# Shaping a minibinder for a Candida enoyl reductase domain

Our target is a Candida protein that contains an enoyl reductase domain, and the sequence here may cover just one domain of it. The site centres on a helical stretch rich in aromatic side chains, bordered by loops, a strand and parts of other helices.

The target sequence: MTKLTYKRYGFKNGGSPLEIITDSFDFPTDAQGNFIIPKNKILIKIYYASLNPVDYKLKKITYFPPFSLHGIGKDYSGEIVGLGSNVKNFKVGEFVQGFHPGVITDDGTFSQYLLIDTKGLFKTEIATVPQNISLEQAAAWPLVLGTAIKVISDLPIKGKKILVFGGATSVGRYLVQLLQAEKAGEIVVSCSPRSQELVTELGATKIINYRENVLNQVLENVKDKPFDYIFDTWGGNELFPHLKQILVKNGTYHTIVGDDPHSFFTGTSKSFFRTFLSWLHLLDYSYQYVLLGAGGTGWINKAREYVANDDVQIFIDKIYKFEDLNDAIEYNKTGTAQGKLIINVKDFK

The starting minibinder, 92 residues long: DDDDDDDDEFLYLLIFFAFLFFVAQEADEKGDDELKEFLLEMLDGFEDAVDKAAEKAEKKGKEFKFGGFSKEQLLKLLRFFKSVFKKFFLRR

Here is the predicted structure of the unmutated complex.
Amino acid sequence: MTKLTYKRYGFKNGGSPLEIITDSFDFPTDAQGNFIIPKNKILIKIYYASLNPVDYKLKKITYFPPFSLHGIGKDYSGEIVGLGSNVKNFKVGEFVQGFHPGVITDDGTFSQYLLIDTKGLFKTEIATVPQNISLEQAAAWPLVLGTAIKVISDLPIKGKKILVFGGATSVGRYLVQLLQAEKAGEIVVSCSPRSQELVTELGATKIINYRENVLNQVLENVKDKPFDYIFDTWGGNELFPHLKQILVKNGTYHTIVGDDPHSFFTGTSKSFFRTFLSWLHLLDYSYQYVLLGAGGTGWINKAREYVANDDVQIFIDKIYKFEDLNDAIEYNKTGTAQGKLIINVKDFK
Amino acid sequence: DDDDDDDDEFLYLLIFFAFLFFVAQEADEKGDDELKEFLLEMLDGFEDAVDKAAEKAEKKGKEFKFGGFSKEQLLKLLRFFKSVFKKFFLRR
Repeated sequence: MTKLTYKRYGFKNGGSPLEIITDSFDFPTDAQGNFIIPKNKILIKIYYASLNPVDYKLKKITYFPPFSLHGIGKDYSGEIVGLGSNVKNFKVGEFVQGFHPGVITDDGTFSQYLLIDTKGLFKTEIATVPQNISLEQAAAWPLVLGTAIKVISDLPIKGKKILVFGGATSVGRYLVQLLQAEKAGEIVVSCSPRSQELVTELGATKIINYRENVLNQVLENVKDKPFDYIFDTWGGNELFPHLKQILVKNGTYHTIVGDDPHSFFTGTSKSFFRTFLSWLHLLDYSYQYVLLGAGGTGWINKAREYVANDDVQIFIDKIYKFEDLNDAIEYNKTGTAQGKLIINVKDFK
Repeated sequence: DDDDDDDDEFLYLLIFFAFLFFVAQEADEKGDDELKEFLLEMLDGFEDAVDKAAEKAEKKGKEFKFGGFSKEQLLKLLRFFKSVFKKFFLRR
């Protein structure tokens, strides 16, 4: 048995400070002194992680189980330093990026090491880093681009008329680029006037000005033809009373925010319920509140393909030292970041 | 195929009920009676939706399934959660 001691962020509950703690793994060693990793797991030395709003939103509501030191962080890039005997599709020394799932965990990507699962319901999404990007960029995209992939789902895109609510949000920027790469017919995007140039460069064909009456602009736009799909990264419920005019019959409405962005518990619950009604075929349209799951669908491989082909631009605002995670969180909460905030784990002693 | 749809539906149910547990915890901690009532009404809505979907399937001569659960299994699960949340809210 050999102890691997490392540093990670931890917290007791939502009201507790987020602090660097010391943790350890105890691994058996083989005759050469190499760690014996559990059969279906991978040991990652993390070099970079990125911040997502969900990280501190989930911390805020985490009061269970009591007395546990919870972890934080979902996006990472790093190096494989140990493999379980059942893991055949990777090699020690390969550089990878991934999405580490979970709502309540004792681990997370704001850590020097992560032991990930390759089996089970919450198995991770992991892939080799494409040659055309840095490890910092590799840590930036998994959650957000993966969310955009799940929003598009397996929907046919070519030639379609699509509304993107919130084209300048992190997910919205990827949606616009993916829709252009897949040759959508019309990409109608809502954004502020300040963001109009950006989203047009990314592929928007028409702009809806968020500062004006959004519903009237949508209704005017669909006089010729309703939307095939609506992808909502903004939230709200103002379009639902008019969906018969706005959305084709049996069209698709996918959202990542839900009916009421200001009432998290009730808004999210209503959106879950509407998704349930849709899957039971009780609605005139297909609706989904999209969650980035880790059910081993391999979405990261599809996303990696877009990255490797230069189909998407990865936006990074700033790289923080590992010890400055709380400063990064406060900056992200201001809503003014112009890209992902990256945490440099590699250089932390 | 159908196994992929069942896995997605099962995961959705798992995540949804985990989320409703956190909603119930918040409602109890804050003494928020409106949120408690909303939660119970939502669970009643789910039961009604299952009943309606099962009736629709029966009219088409098909067996109701969702996430690998039969109608009876899913209603039993929904009623179990409603019972747990009522006990949680009654503060006995």

Every structure and binding outcome here is computed, and none is measured.

The binder's first helix lies along the target from Phe264 to Trp279. Its second helix runs from target Thr266 to Leu282, and a binder loop covers target Phe276, Trp279 and Leu280. In each round, a script makes several changes to the current lead, meaning the best design so far. Changes always refer to binder residues.

## Around the target's Phe276 and Leu280

Round 1 brings E9D and A49G, after which the binder shows a predicted loss in affinity relative to the starting design. Binder Glu9 originally rests against target Trp279, and binder Ala49 against target Phe276. The variant cannot be placed reliably, so we have no new contacts to inspect. Both replacements are shorter and less favorable to a helix, which may explain the loss.

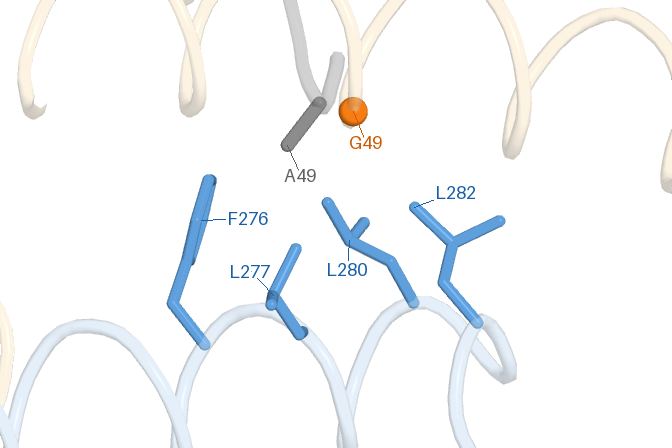
A49G near target Phe276, Leu277, Leu280 and Leu282, with the old side chain gray, the new one orange and target residues blue. Each close-up shows one of several predicted models, with close polar atoms joined by dashes; the text goes by what most predictions agree on, which may be fewer bonds.

In round 2, E26F with A53Q probably impairs binding, according to the prediction. In the current lead, Glu26 meets target Phe265 and Ala53 meets target Leu280. Phenylalanine looks like a natural partner for another ring, yet no dependable binding arrangement emerges. Glutamine may be too bulky at position 53, though we cannot separate the two changes.

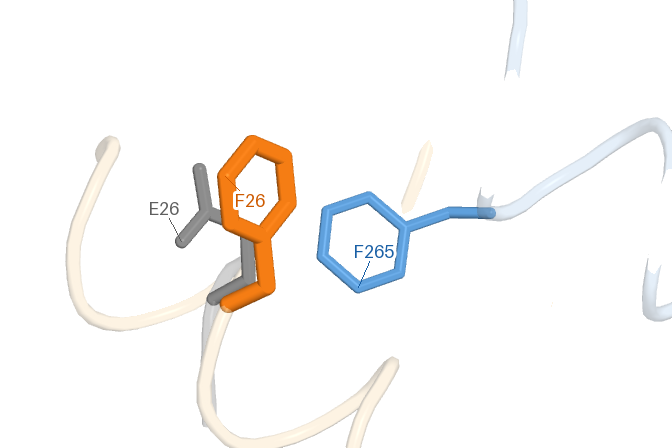
E26F beside target Phe265, with the variant laid onto the earlier design's pose.

Round 3 introduces F10Y, V23E, F64R and F66R, and the modelled binder now binds less readily. Binder Phe10 has no consistent partner, but Val23 touches target Phe265. Between them, the binder's Phe64 and Phe66 cover target Phe276, Trp279 and Leu280. The variant's position is uncertain, plausibly because charged groups replace side chains that face nonpolar surface. We keep the starting design.

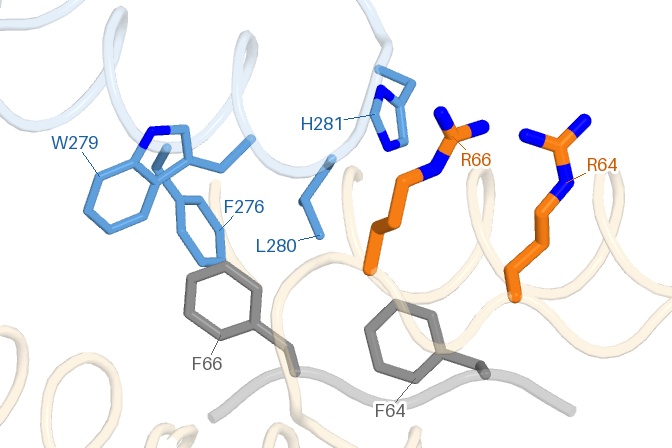
F66R and F64R overlaid on the earlier pose, near target Phe276, Trp279, Leu280 and His281.

With A18I and A53S in round 4, the binder is expected to bind much more tightly, and this becomes the current lead. Binder Ser53 retains alanine's contact with target Leu280 and adds a hydrogen bond to its backbone. Elsewhere, binder Phe16 reaches target Phe276 and binder Phe46 reaches target Leu280, while binder Val50 leaves target Phe276.

Compared with the earlier glutamine, serine may offer a polar group small enough to fit. Binder position 18 makes no lasting target contact before or after, but isoleucine could help within the binder itself, so the credit belongs to the pair.

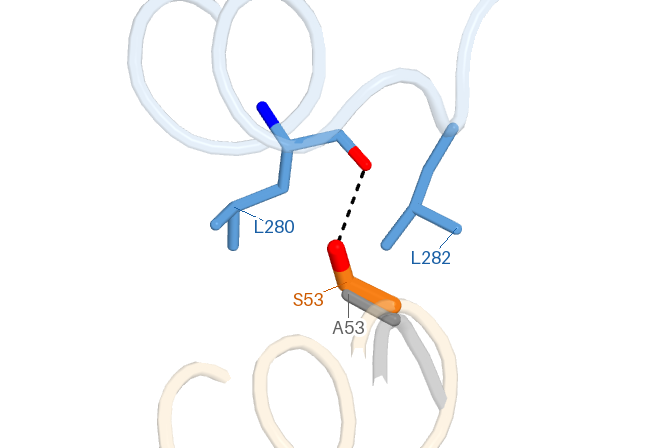
A53S beside target Leu280 and Leu282.

## Along the aromatic face of the target helix

Round 5 tests F21L, F22Y, F46Y and K52Q, and the predicted verdict is a loss. Binder position 21 gives up a faint touch on target Phe64, and position 22 trades target Tyr63 and Ile104 for Ile61. Binder Gln52 stays against target Leu282. Binder Tyr46 gains a hydrogen bond to the backbone of target Phe273 but loses target Leu280. Among other rearrangements, binder Tyr12 loses its bond to the backbone of target Tyr289. A new hydrogen bond has to be weighed against what disappears around it.

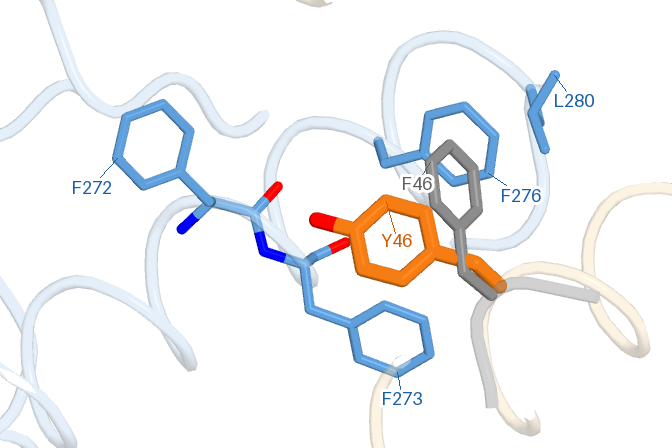
F46Y among target Phe272, Phe273, Phe276 and Leu280.

After L13R and V23I in round 6, computed affinity falls far below that of the current lead. Beforehand, binder Leu13 lies against target Phe276, and binder Val23 against target Phe265. Afterwards, there is no trustworthy placement. Putting a charge into a hydrophobic contact seems the likelier problem, although isoleucine's extra bulk could matter too.

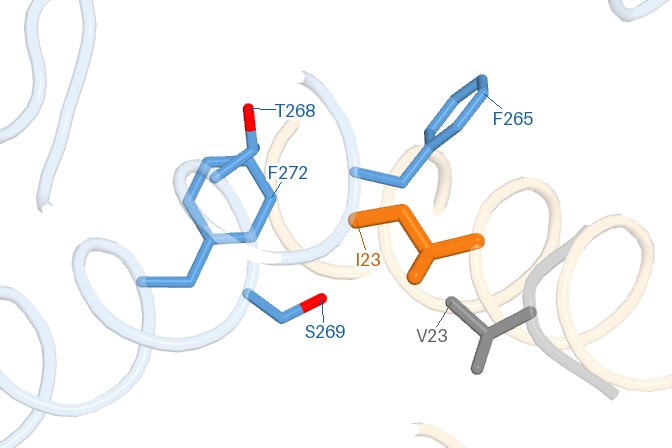
V23I near target Phe265, Thr268, Ser269 and Phe272.

Round 7, F16N with F21L, is predicted to impair binding severely. Binder Phe16 spans target Phe272 and Phe276, whereas asparagine reaches only Phe272. Binder Leu21 again lacks a stable partner. The whole binder shifts, and its Tyr12, Phe19 and Phe46 each lose some contact. My inference is that a small polar amide cannot replace a broad nonpolar surface between those rings.

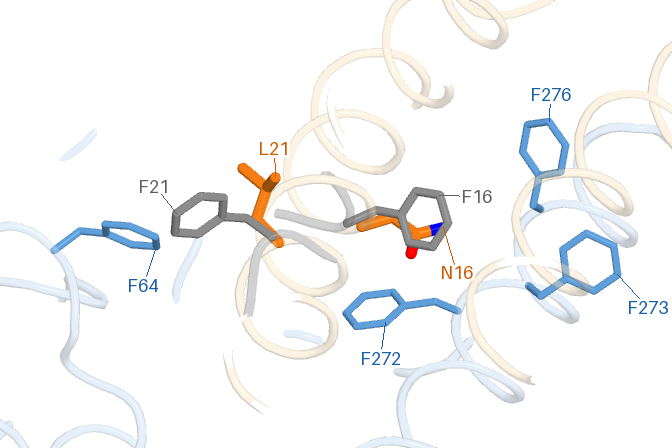
F16N and F21L with target Phe64, Phe272, Phe273 and Phe276.

Round 8 makes L13E and L14M, and the modelled binder now binds far less readily. In the current lead, Leu13 meets target Phe276, while Leu14 only grazes target Leu121 and Phe122. The variant's contacts cannot be assigned with confidence. Both charges have now fared badly at position 13, suggesting a preference for a nonpolar side chain, though each comes with a second change.

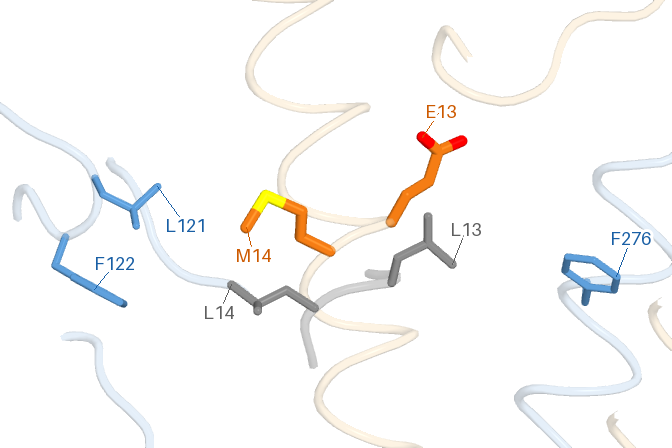
L13E and L14M with target Leu121, Phe122 and Phe276.

## The two ends of the target helix

With E26I and V50R in round 9, the binder is expected to bind much less tightly. In the current lead, Glu26 hydrogen-bonds to target Tyr63 and leans on Phe265, while binder Val50 brushes target Leu280. We get no reliable view of the new complex. Isoleucine's side chain cannot make that hydrogen bond, and arginine may fit poorly beside a leucine, so either could contribute.

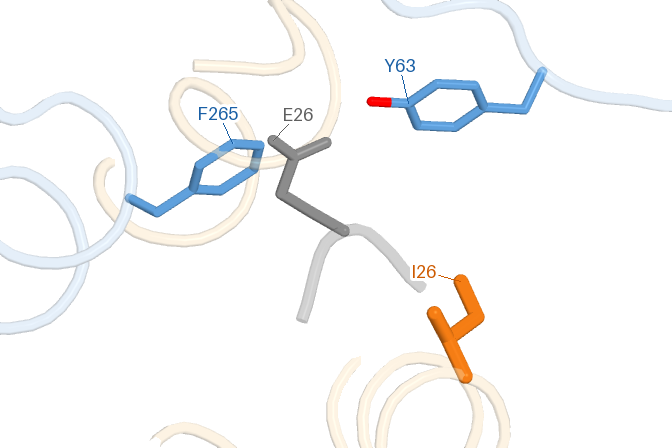
E26I superimposed on the earlier pose, beside target Tyr63 and Phe265.

Round 10 combines L11I, F19Q, F38W and K56R, and the computed verdict is a large loss. Binder Phe19 nestles among target Phe264, Phe265, Thr268, Ser269 and Phe272. Glutamine hydrogen-bonds to that threonine and serine, but of the rings it keeps only Phe265. Binder Ile11 loses target Phe122, and binder Trp38 keeps target Thr266 but loses Ser269 and Lys270. Binder Arg56 preserves the bond to the backbone of target His281 and adds contact with Leu282. The lost packing appears to outweigh the new bonds.

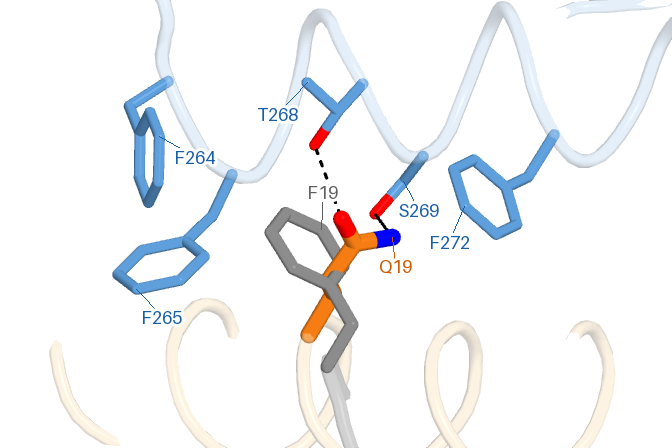
F19Q among target Phe264, Phe265, Thr268, Ser269 and Phe272.

After K52E and F66Y in round 11, the binder shows a steep drop in predicted affinity. In the current lead, Lys52 rests on target Leu282, and Phe66 sits against target Phe276, Trp279 and Leu280. The variant has no well-defined placement. Burying a hydroxyl could be costly, as could reversing a charge, but the contacts cannot settle it.

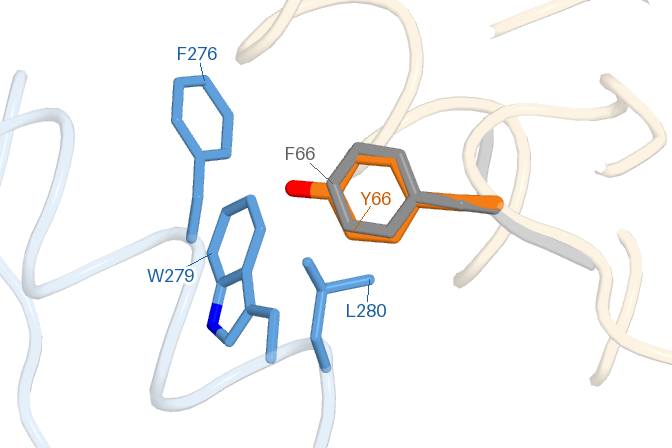
F66Y laid onto the earlier pose, with target Phe276, Trp279 and Leu280.

## Around the target's Phe272 and its neighbors

Round 12 brings D8E, I15M, F21Y and F22G, which together are predicted to improve binding. All four pass into the current lead. Binder Asp8 only skims target Trp279, while the longer glutamate settles against it and forms a salt bridge with target Lys150. Binder Met15 keeps target Leu291 and adds Phe272, perhaps because its flexible chain reaches farther than isoleucine.

Binder position 21 moves from grazing target Phe64 to meeting Ile61, while Gly22 surrenders the old contacts with target Tyr63 and Ile104. Binder Tyr12 exchanges a hydrogen bond to target Thr275 for bonds to Gln288 and the backbone of Leu291. We cannot single out one cause.

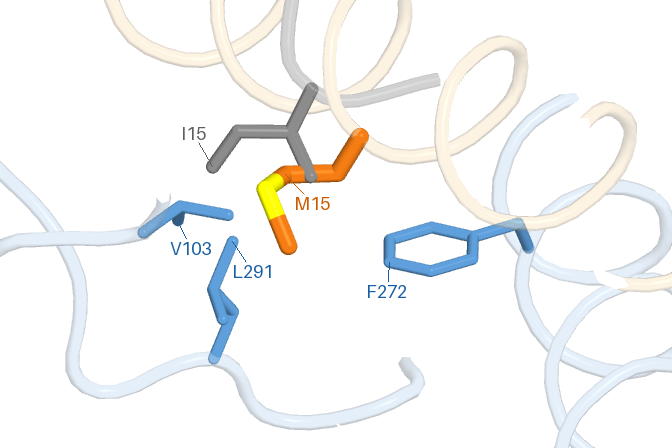
I15M near target Val103, Phe272 and Leu291.

Round 13 applies F46A and F64H, and the binder is now predicted to bind less readily. Binder Phe46 covers target Phe273 and Phe276, whereas alanine scarcely reaches Phe273. In the binder loop, His64 retains only a trace of phenylalanine's contact with target Leu280. Both changes reduce hydrophobic coverage, a likely reason for the loss.

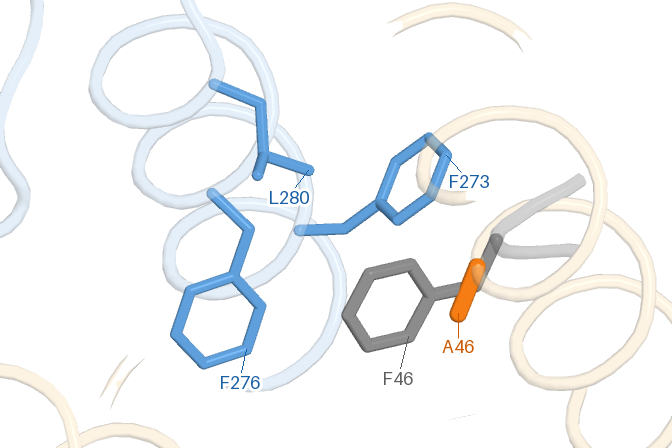
F46A with target Phe273, Phe276 and Leu280.

With F16I and E26K in round 14, we expect the binder to bind less tightly. Binder Phe16 touches target Ser269, Phe272 and Phe276, but isoleucine keeps only Phe272. Binder Lys26 makes fuller contact with target Phe265 than glutamate does, while binder Tyr12 loses target Phe276 and its bond to Gln288. A polar and a nonpolar replacement at position 16 both miss target Phe276, so the ring's size and shape probably matter.

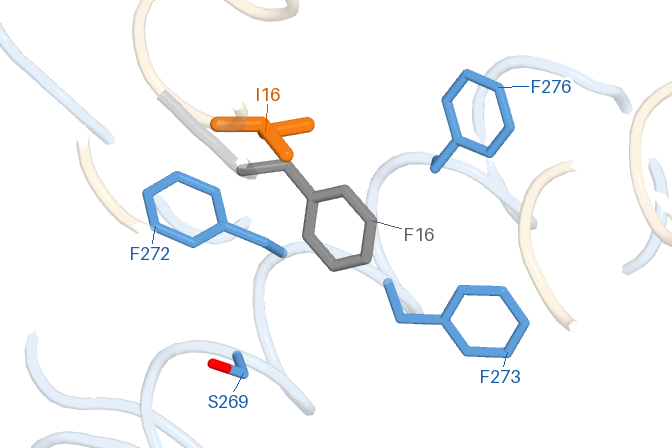
F16I near target Ser269, Phe272, Phe273 and Phe276.

Round 15 pairs F19M with F38W, and the predicted verdict is a gain, so both join the current lead. Binder Met19 lets go of target Leu58 but holds Phe264, Phe265, Thr268 and Phe272. Binder Trp38 keeps phenylalanine's partners, target Thr266, Ser269 and Lys270, and binder Met42 picks up target Ser269.

Such similar contacts do not clearly explain the gain, though a closer fit is possible. Recall that F38W also appears in round 10, alongside glutamine at position 19. Methionine may preserve a hydrophobic cluster that glutamine disrupts.

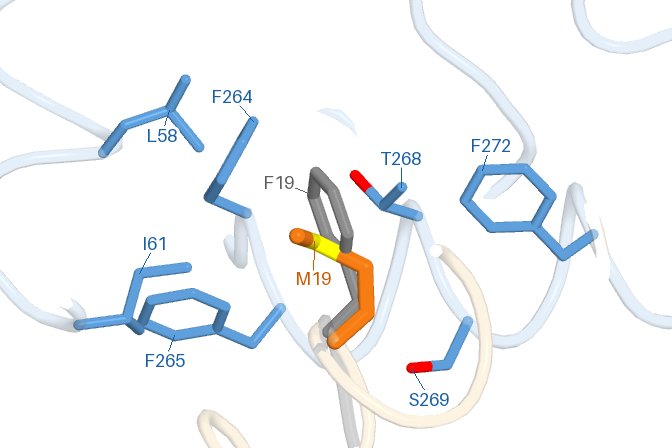
F19M among target Leu58, Ile61, Phe264, Phe265, Thr268, Ser269 and Phe272.

After Y12K and K56T in round 16, the binder shows a large loss in computed affinity. Binder Tyr12 lies against target Phe272, Thr275, Phe276, Trp279 and Leu291, and hydrogen-bonds to Gln288 and the backbones of Tyr289 and Leu291. Lysine keeps the contacts with those phenylalanines and the tryptophan, plus the Gln288 bond, and loses the rest. Binder Thr56 loses lysine's bond to the backbone of target His281. Both changes remove backbone anchors, which plausibly accounts for the drop.

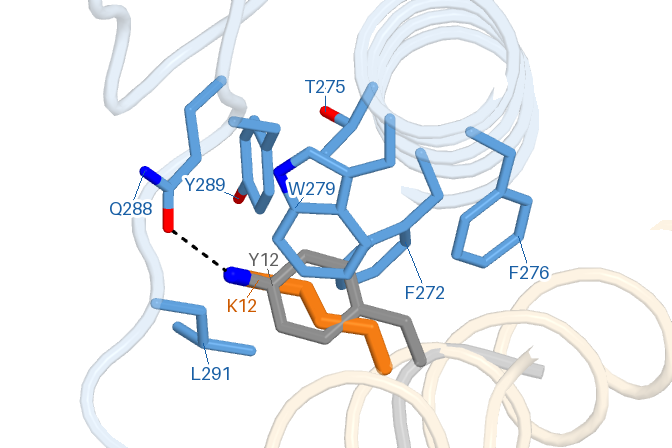
Y12K with target Phe272, Thr275, Phe276, Trp279, Gln288, Tyr289 and Leu291.

## The interface as a whole

The best design comes from round 15 and carries D8E, I15M, A18I, F19M, F21Y, F22G, F38W and A53S. It is predicted to bind far better than the start, and its interface is modelled with confidence.

Its sequence: DDDDDDDEEFLYLLMFFIMLYGVAQEADEKGDDELKEWLLEMLDGFEDAVDKSAEKAEKKGKEFKFGGFSKEQLLKLLRFFKSVFKKFFLRR

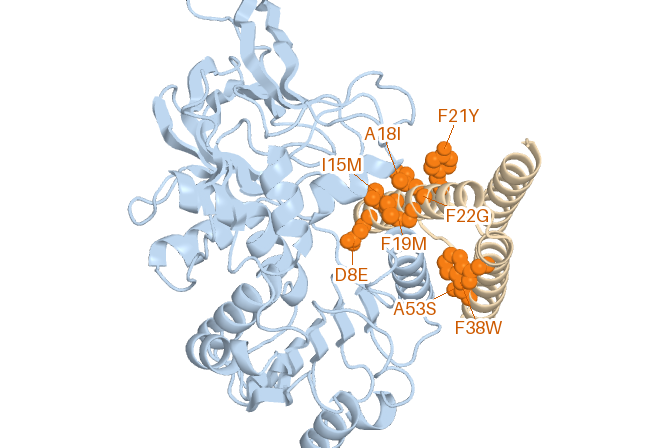
The whole final complex, with the target pale blue, the binder pale orange and side chains that differ from the start as orange spheres.

So what does this target want? Since the changes always come in groups, each preference is an inference. The predictions favor broad hydrophobic coverage of the target helix. On the binder's first helix, that means leucine at 13, phenylalanine at 16 and flexible methionines at 15 and 19. Binder Trp38, Met42, Phe46, Phe64 and Phe66 extend the coverage from the second helix and loop.

Around that core, the predictions favor well-placed polar groups. Binder Tyr12 combines ring packing with hydrogen bonds, and binder Glu8 reaches target Lys150. A small serine at binder position 53 and a long side chain such as lysine at 56 engage the target's backbone.

They disfavor charge at binder positions 13, 23, 64 and 66, smaller side chains at 16 and 46, and added hydroxyls at 46 and 66. Every round that replaces binder Glu26 also fares worse. Above all, the predictions favor hydrogen bonds that leave the hydrophobic core intact.